Substitutions in a minibinder against an Oscillatoriales TPR protein

Our target is a TPR repeat-containing protein from Oscillatoriales.

Target sequence: MLSSRRSQKKKVASKTDPISHYRHLLQASPNNPDLHQELGQLLHSQGQTQLAIAHYQKAIDLQPGPVHLWFYRNLGEAMVTDEHSRRP

Starting minibinder: SKRIREREYRTAGYEIRIYKVIIENDRGEEIEVWFILVRNKADSNAPDYIFTFIFDPDGDRIEADQYISPSEEDAEEDIEDIIDEIRREIRRQ

The two are predicted to dock like this:
């Protein structure tokens, strides 16, 4: 029997949970393109490729000036990884 | 060579197209080559960027390259030229 109210126990707090760390930083600075880029790289390395794509796209859109080529490469690589892994 | 899929992403300032090409090596094994075309929609004089990713028959990524397609050139033709070069490289091995 599933009870969402009984599962209030928070997972063990860890300063080594880097995704939660970046999400906290983004609460304070939601339009920081470097934070979105870093979070995208982390999400991609952990196999969360669709979320990585979203953050990579946000990072590119938020750039105040010319976008470095490796941002596009990172986005493209994540998109290819996502398409490749979807093959049944 | 034939392109099997095209996907398109559009955001403010750029357009991305993705497609796959299957190239057969001399052992009859299929090599997947993926192309990513990035176009700056805000500046028609900007070049297109083309990224390639090559996967071996086991599905492991073995190569990644990047190219520039000047605005005066047809990026789809440039991609066809790149496909031909990759096919020649694969068949030399």
């Amino acid at each position: 029997m599933l009870s969402s109210r009984r599962s209030q126990k928070k997972k063990v707090a860890s300063k080594t949970d880097p995704i939660s760390h970046y999400r906290h930083l983004l609460q304070a600075s939601p339009n920081n393109p470097d934070l979105h880029q870093e979070l995208g790289q982390l999400l991609h390395s952990q196999g969360q490729t669709q979320l990585a794509i979203a953050h990579y796209q946000k990072a590119i859109d938020l750039q105040p000036g010319p976008v470095h080529l490796w941002f596009y490469r990172n986005l493209g690589e994540a998109m290819v990884t996502d398409e490749h892994s979807r093959r049944p | 060579s034939k392109r099997i899929r095209e996907r398109e992403y559009r955001t403010a300032g750029y357009e991305i197209r993705i497609y796959k090409v299957i190239i057969e090596n001399d052992r009859g094994e299929e090599i997947e080559v993926w192309f990513i075309l990035v176009r700056n929609k805000a500046d028609s004089n900007a070049p297109d960027y083309i990224f390639t990713f090559i996967f071996d028959p086991d599905g492991d990524r073995i190569e990644a390259d990047q190219y520039i397609s000047p605005s005066e050139e047809d990026a789809e033709e440039d991609i066809e030229d790149i496909i031909d070069e990759i096919r020649r490289e694969i068949r030399r091995q």

Every structure and effect we discuss is a computed prediction, and none has been confirmed by experiment.

1. The Tyr9Ile and Val33Ile substitutions together are predicted to be neutral with respect to affinity. On the binder's first strand, Tyr9 rests against the target's Met79, while isoleucine meets Ile60, Tyr72 and Leu75 instead. Position 33 makes no lasting contact either way. Elsewhere, binder Phe53 picks up target Arg73, and binder Arg7 loses its salt bridge to target Glu83. These exchanges may cancel, and the starting design remains the current lead.

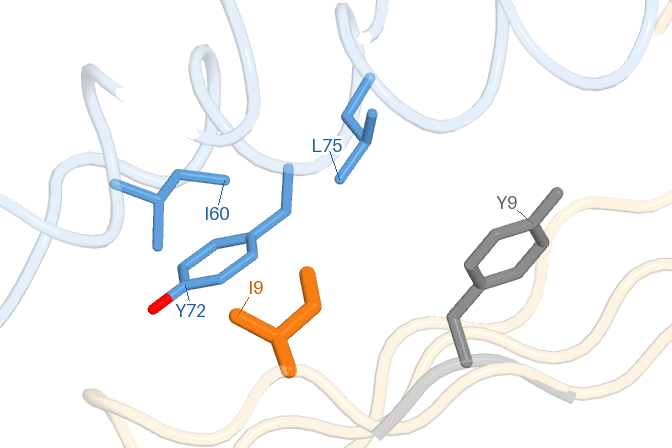
Tyr9Ile near target Ile60, Tyr72 and Leu75, with the old binder laid onto the new pose, the old side chain gray, the new one orange and target residues blue. Here and below, any dashes link polar atoms that lie close in one sampled model; only those that persist from model to model count as bonds in the text.

2. Next come Ile36Leu and Phe53Asn; relative to the current lead, predicted binding is essentially unchanged. On strand 3, Ile36 covers the target's Gly76 and Val80, but leucine keeps only Gly76. On strand 4, Phe53 lies against target Glu77, which the smaller asparagine just grazes. The interface appears to tolerate this thinner packing, and we keep neither change.

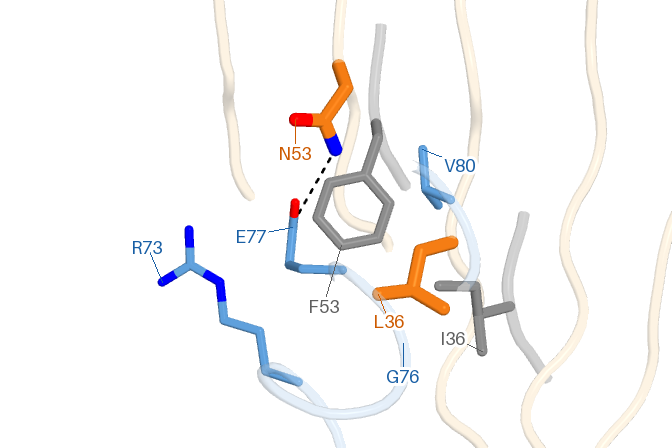
Ile36Leu and Phe53Asn with target Arg73, Gly76, Glu77 and Val80.

3. It would seem that Tyr49His with Arg61Leu leaves predicted affinity lower. In the current lead, Tyr49 on strand 4 sits against the target's Leu69, and Arg61 on strand 5 forms a salt bridge with target Glu77. Histidine offers less hydrophobic surface, and leucine cannot pair with an acid, so either could be responsible. The mutant has no reliable placement on the target, and we set it aside.

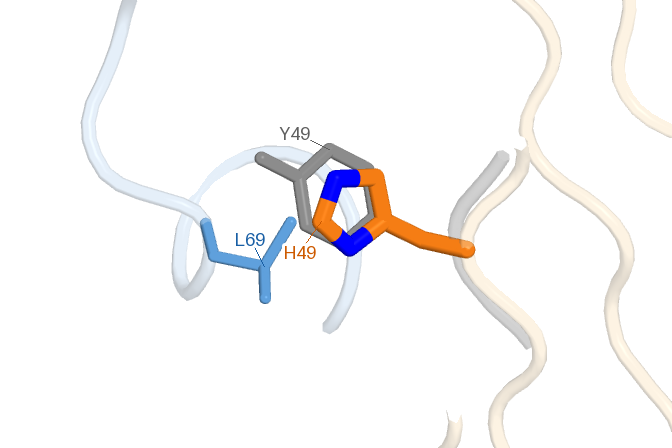
Tyr49His beside target Leu69.

4. Relative to the current lead, Arg7Met and Lys20Val make the design a poorer binder in the prediction. Arg7, on strand 1, leans against the target's Glu83 and forms a salt bridge with it, despite the like charge of target Arg86 nearby. Lys20, on strand 2, has no stable partner. Losing the charge pair is a plausible cause, but two residues change and the mutant's pose is uncertain. Both are dropped.

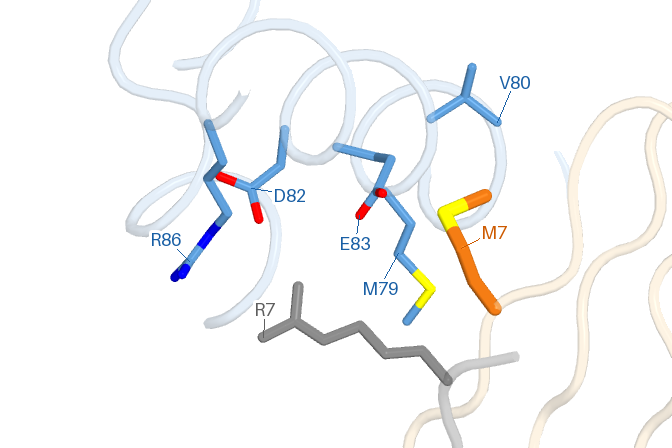
Arg7Met with target Met79, Val80, Asp82, Glu83 and Arg86.

5. The Tyr14Ile and Trp34Asp substitutions reduce predicted affinity for the target. Tyr14, on strand 2, contacts the target's Tyr72, while Trp34, on strand 3, spreads across target Val80, Glu83 and His84. Aspartate would remove that broad surface and put a negative charge near Glu83. That is a reasonable suspect, although this mutant gives no trustworthy pose and does not separate the two changes. We discard it.

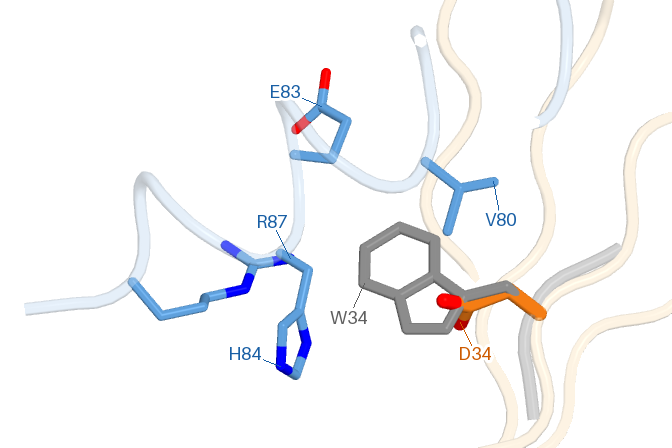
Trp34Asp near target Val80, Glu83, His84 and Arg87, with the mutant laid onto the earlier design's pose.

6. Now Gln66Glu; against the current lead, modelled binding stays about level. Gln66, on strand 6, has no persistent contact with the target, and glutamate only brushes the target's Leu69. The position is probably too peripheral for the added charge to matter, so glutamine stays.

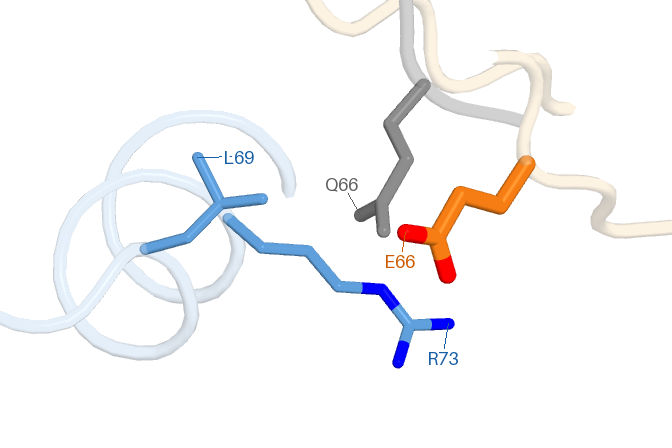
Gln66Glu with target Leu69 and Arg73.

7. It would seem that Arg5Ser and Ile16Trp leave computed affinity where it was. Position 5, on strand 1, engages the target with neither side chain. On strand 2, Ile16 touches the target's Leu75, and the larger tryptophan reaches Met79 as well. Meanwhile, the backbone hydrogen bond from binder Gly59 to target His84 disappears. There is apparently room for a large ring, but the pair brings no net benefit and is not kept.

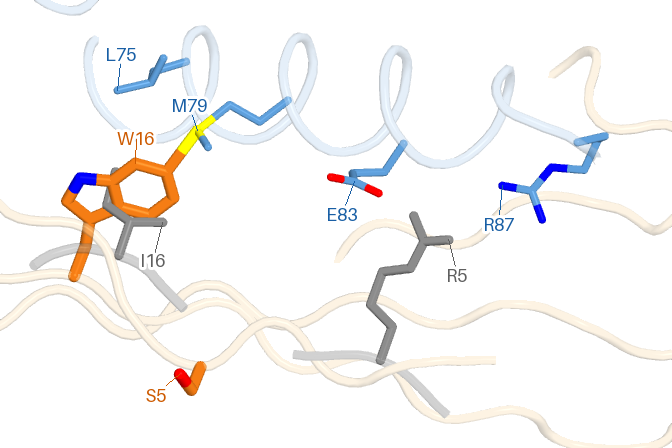
Ile16Trp and Arg5Ser with target Leu75, Met79, Glu83 and Arg87.

8. Compared with the current lead, Ser1Met and Arg5Glu give a roughly equivalent binder in the model. The binder's first residue forms no regular target contact before or after. Glutamate at position 5 comes near the target's Glu83, where we might expect repulsion, yet the pair shows no clear cost. The lead is unchanged.

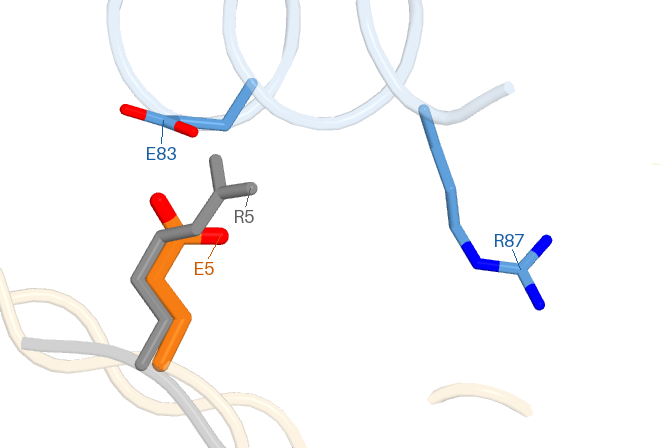
Arg5Glu near target Glu83 and Arg87.

9. The Glu32Gln substitution is neutral with respect to predicted affinity. Glu32, on strand 3, hydrogen-bonds to the target's His84, whereas glutamine makes only glancing contact. Binder Gly59 also loses its backbone bond to that histidine. We infer that these hydrogen bonds contribute little, perhaps because water competes for them. Glutamine is not adopted.

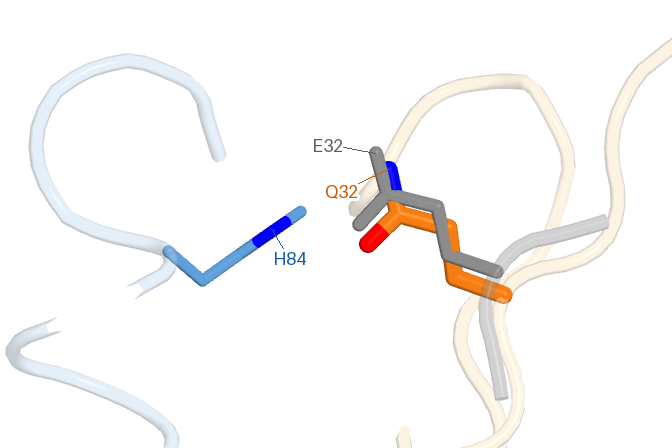
Glu32Gln beside target His84.

10. We turn to Ile18Ala; relative to the current lead, predicted binding holds about steady. Ile18, on strand 2, nestles against the target's Met79 and Val80, and alanine is too short to maintain either contact. The contacts do not explain why this costs so little. We retain isoleucine.

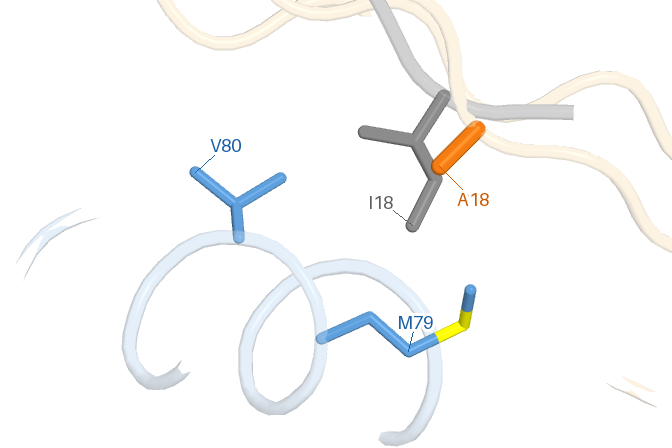
Ile18Ala with target Met79 and Val80.

11. Phe51Met would seem to leave modelled affinity much as it was. On strand 4, phenylalanine and methionine both lie against the target's Arg73. An arginine has a hydrocarbon stretch that either could cover, which suggests that an aromatic ring is optional here. The lead keeps phenylalanine.

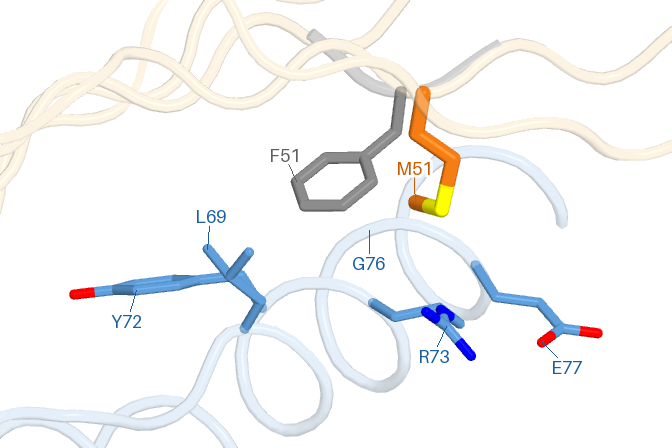
Phe51Met among target Leu69, Tyr72, Arg73, Gly76 and Glu77.

12. Relative to the current lead, Tyr14Thr makes the design a better predicted binder of the target. Tyr14 simply rests against the target's Tyr72; threonine keeps that contact and adds a hydrogen bond to it. Binder Glu32 also gains a salt bridge with target Arg87. A compact side chain with a hydroxyl close to the backbone may fit more comfortably beside the target's ring. This mutant becomes the current lead.

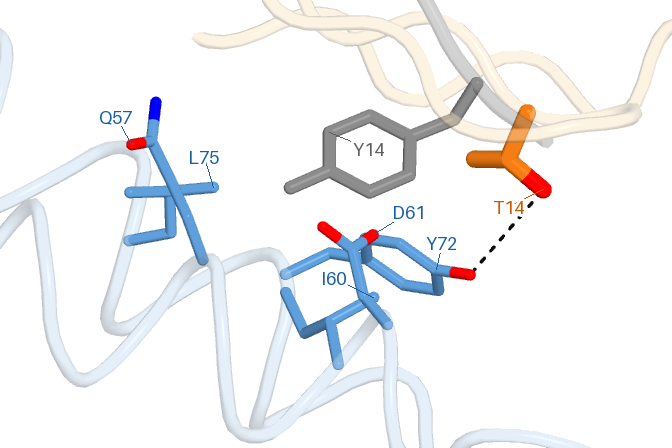
Tyr14Thr with target Gln57, Ile60, Asp61, Tyr72 and Leu75.

13. The Lys20Arg substitution is predicted to have little effect on affinity. In the new lead, binder Lys20 sits near the target's Arg87, positive beside positive. Arginine makes direct contact with Arg87 but retains the like charge, so extra packing may be offset by repulsion. Lysine stays.

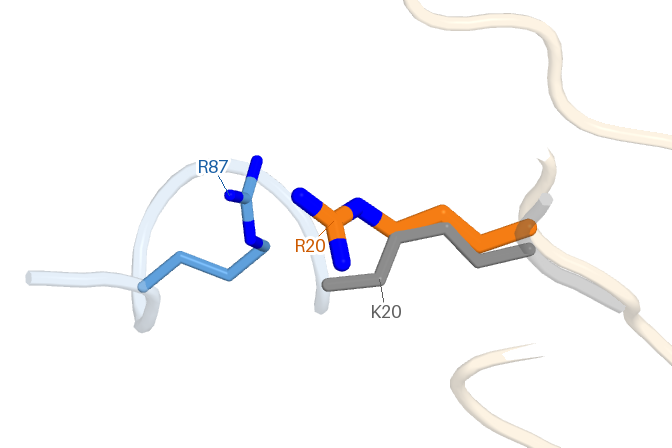
Lys20Arg beside target Arg87.

14. Next are Ala12Arg and Phe53Tyr; relative to the current lead, predicted binding improves. Ala12, in the loop between strands 1 and 2, has no steady partner. Arginine reaches the target's Ile60, Gln63 and Val67 and hydrogen-bonds to the backbone of Gln63 and Gly65, a natural role for a long hydrogen-bond donor. Tyr53 preserves phenylalanine's contact with target Glu77 and adds a hydrogen bond to it. Binder Ile36 now meets Glu77 too, while binder Thr14 loses its hydrogen bond to target Tyr72. Either substitution could account for the gain, and both go into the lead.

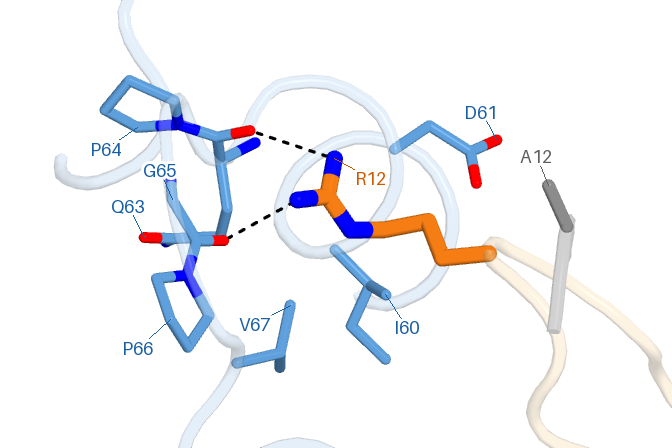
Ala12Arg with target Ile60, Asp61, Gln63, Pro64, Gly65, Pro66 and Val67.

15. It would seem that Ile16Val and Gln66Asn leave predicted affinity about where it was. Binder Ile16 now contacts the target's Tyr72 and Leu75, and valine keeps both. Shortening Gln66 removes only a faint touch on target Leu69, and the bond between binder Gly59 and target His84 is lost again. The hydrophobic packing survives, which probably explains the tolerance. Neither change is carried forward.

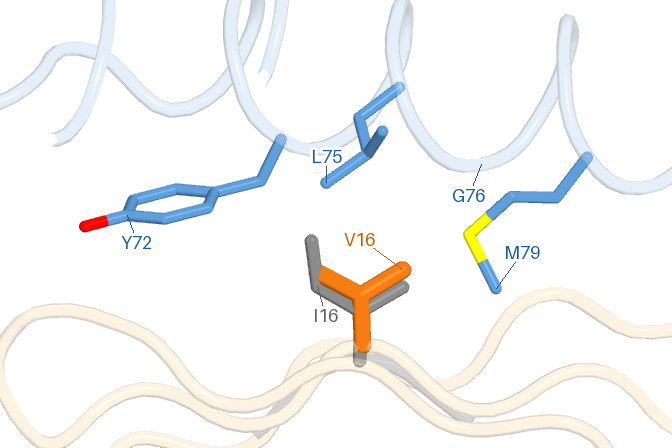
Ile16Val with target Tyr72, Leu75, Gly76 and Met79.

16. Relative to the current lead, Tyr9Leu and Glu32Tyr yield a stronger binder in the prediction. In this lead, Tyr9 contacts the target's Gln57 and Leu75 and hydrogen-bonds to Asp61; leucine gives up that bond and settles against Gln57 and Met79. Tyr32 replaces glutamate's hydrogen bond to target His84 with packing against it. Binder Thr11 gains target Tyr72, and binder Arg12 adds contact with target Asp61 and a hydrogen bond to the Ile60 backbone, while Gly59 loses its bond to target His84. Better nonpolar fit may outweigh the lost bonds, though we cannot credit either substitution alone. Both join the lead.

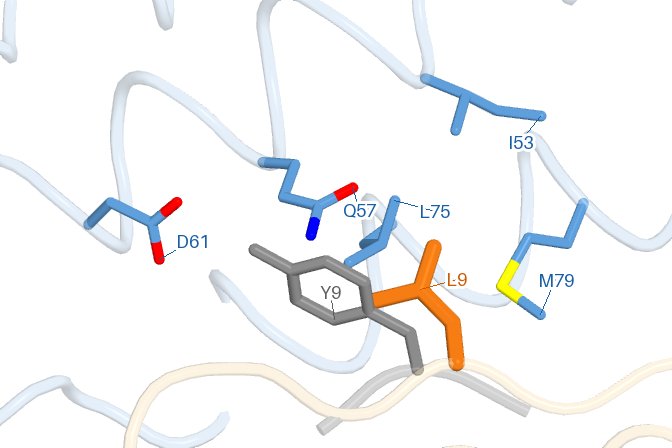
Tyr9Leu with target Ile53, Gln57, Asp61, Leu75 and Met79.

17. The Trp34Pro substitution reduces predicted affinity for the target. Trp34 covers the target's Val80, Glu83 and His84 and hydrogen-bonds to His84, while proline retains only Val80. Binder Phe55 also loses its hold on target Val80 and His84. Proline lacks a backbone NH and may disturb the sheet, but the earlier setback involving Trp34Asp suggests that the large ring itself matters. We keep tryptophan.

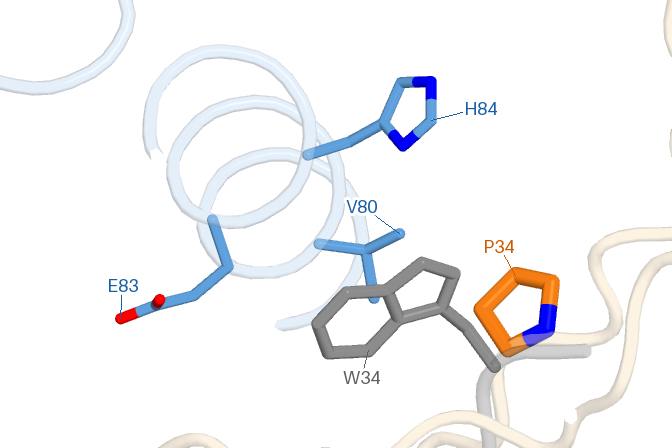
Trp34Pro with target Val80, Glu83 and His84.

The best design overall is mutant 16, carrying Tyr9Leu, Ala12Arg, Tyr14Thr, Glu32Tyr and Phe53Tyr. It is predicted to bind far better than the starting design, with a confidently modelled interface.

Final sequence: SKRIRERELRTRGTEIRIYKVIIENDRGEEIYVWFILVRNKADSNAPDYIFTYIFDPDGDRIEADQYISPSEEDAEEDIEDIIDEIRREIRRQ

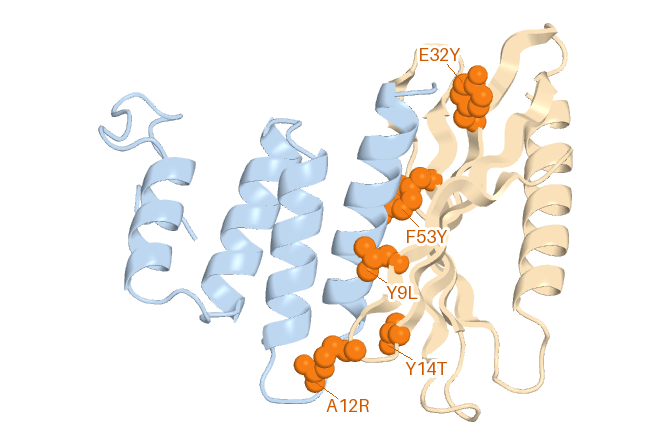
The whole final complex, with the target pale blue, the binder pale orange and side chains that differ from the start as orange spheres.

So what does this target want? The predictions favor a sheet that lays nonpolar side chains along its helical surface from Leu69 to His84. The clearest case is binder Trp34, which covers target Val80 and His84 with help from Tyr32 and Phe55. Binder Leu9, Ile16, Ile18, Ile36, Val38, Tyr49 and Phe51 supply further packing, with latitude in size or shape at positions 16, 18, 36 and 51. Beside the target's Tyr72, compact threonine is favored over tyrosine at binder position 14.

Around that core, the predictions favor well-placed polar partners: binder Arg12 for the target backbone at Ile60, Gln63 and Gly65, Thr11 for target Asp61, Tyr53 for target Glu77, and Arg7 for target Asp82 and Glu83. Positions 7, 9, 12, 49 and 53 change only in pairs, and Thr11 is never varied, so their individual importance is inferred.

Above all, the predictions argue against giving up Trp34 for proline or, less certainly, aspartate. They also caution against combining Tyr49His with Arg61Leu, or Arg7Met with Lys20Val. The changes tried at binder positions 1, 5, 33 and 66 offer little predicted benefit.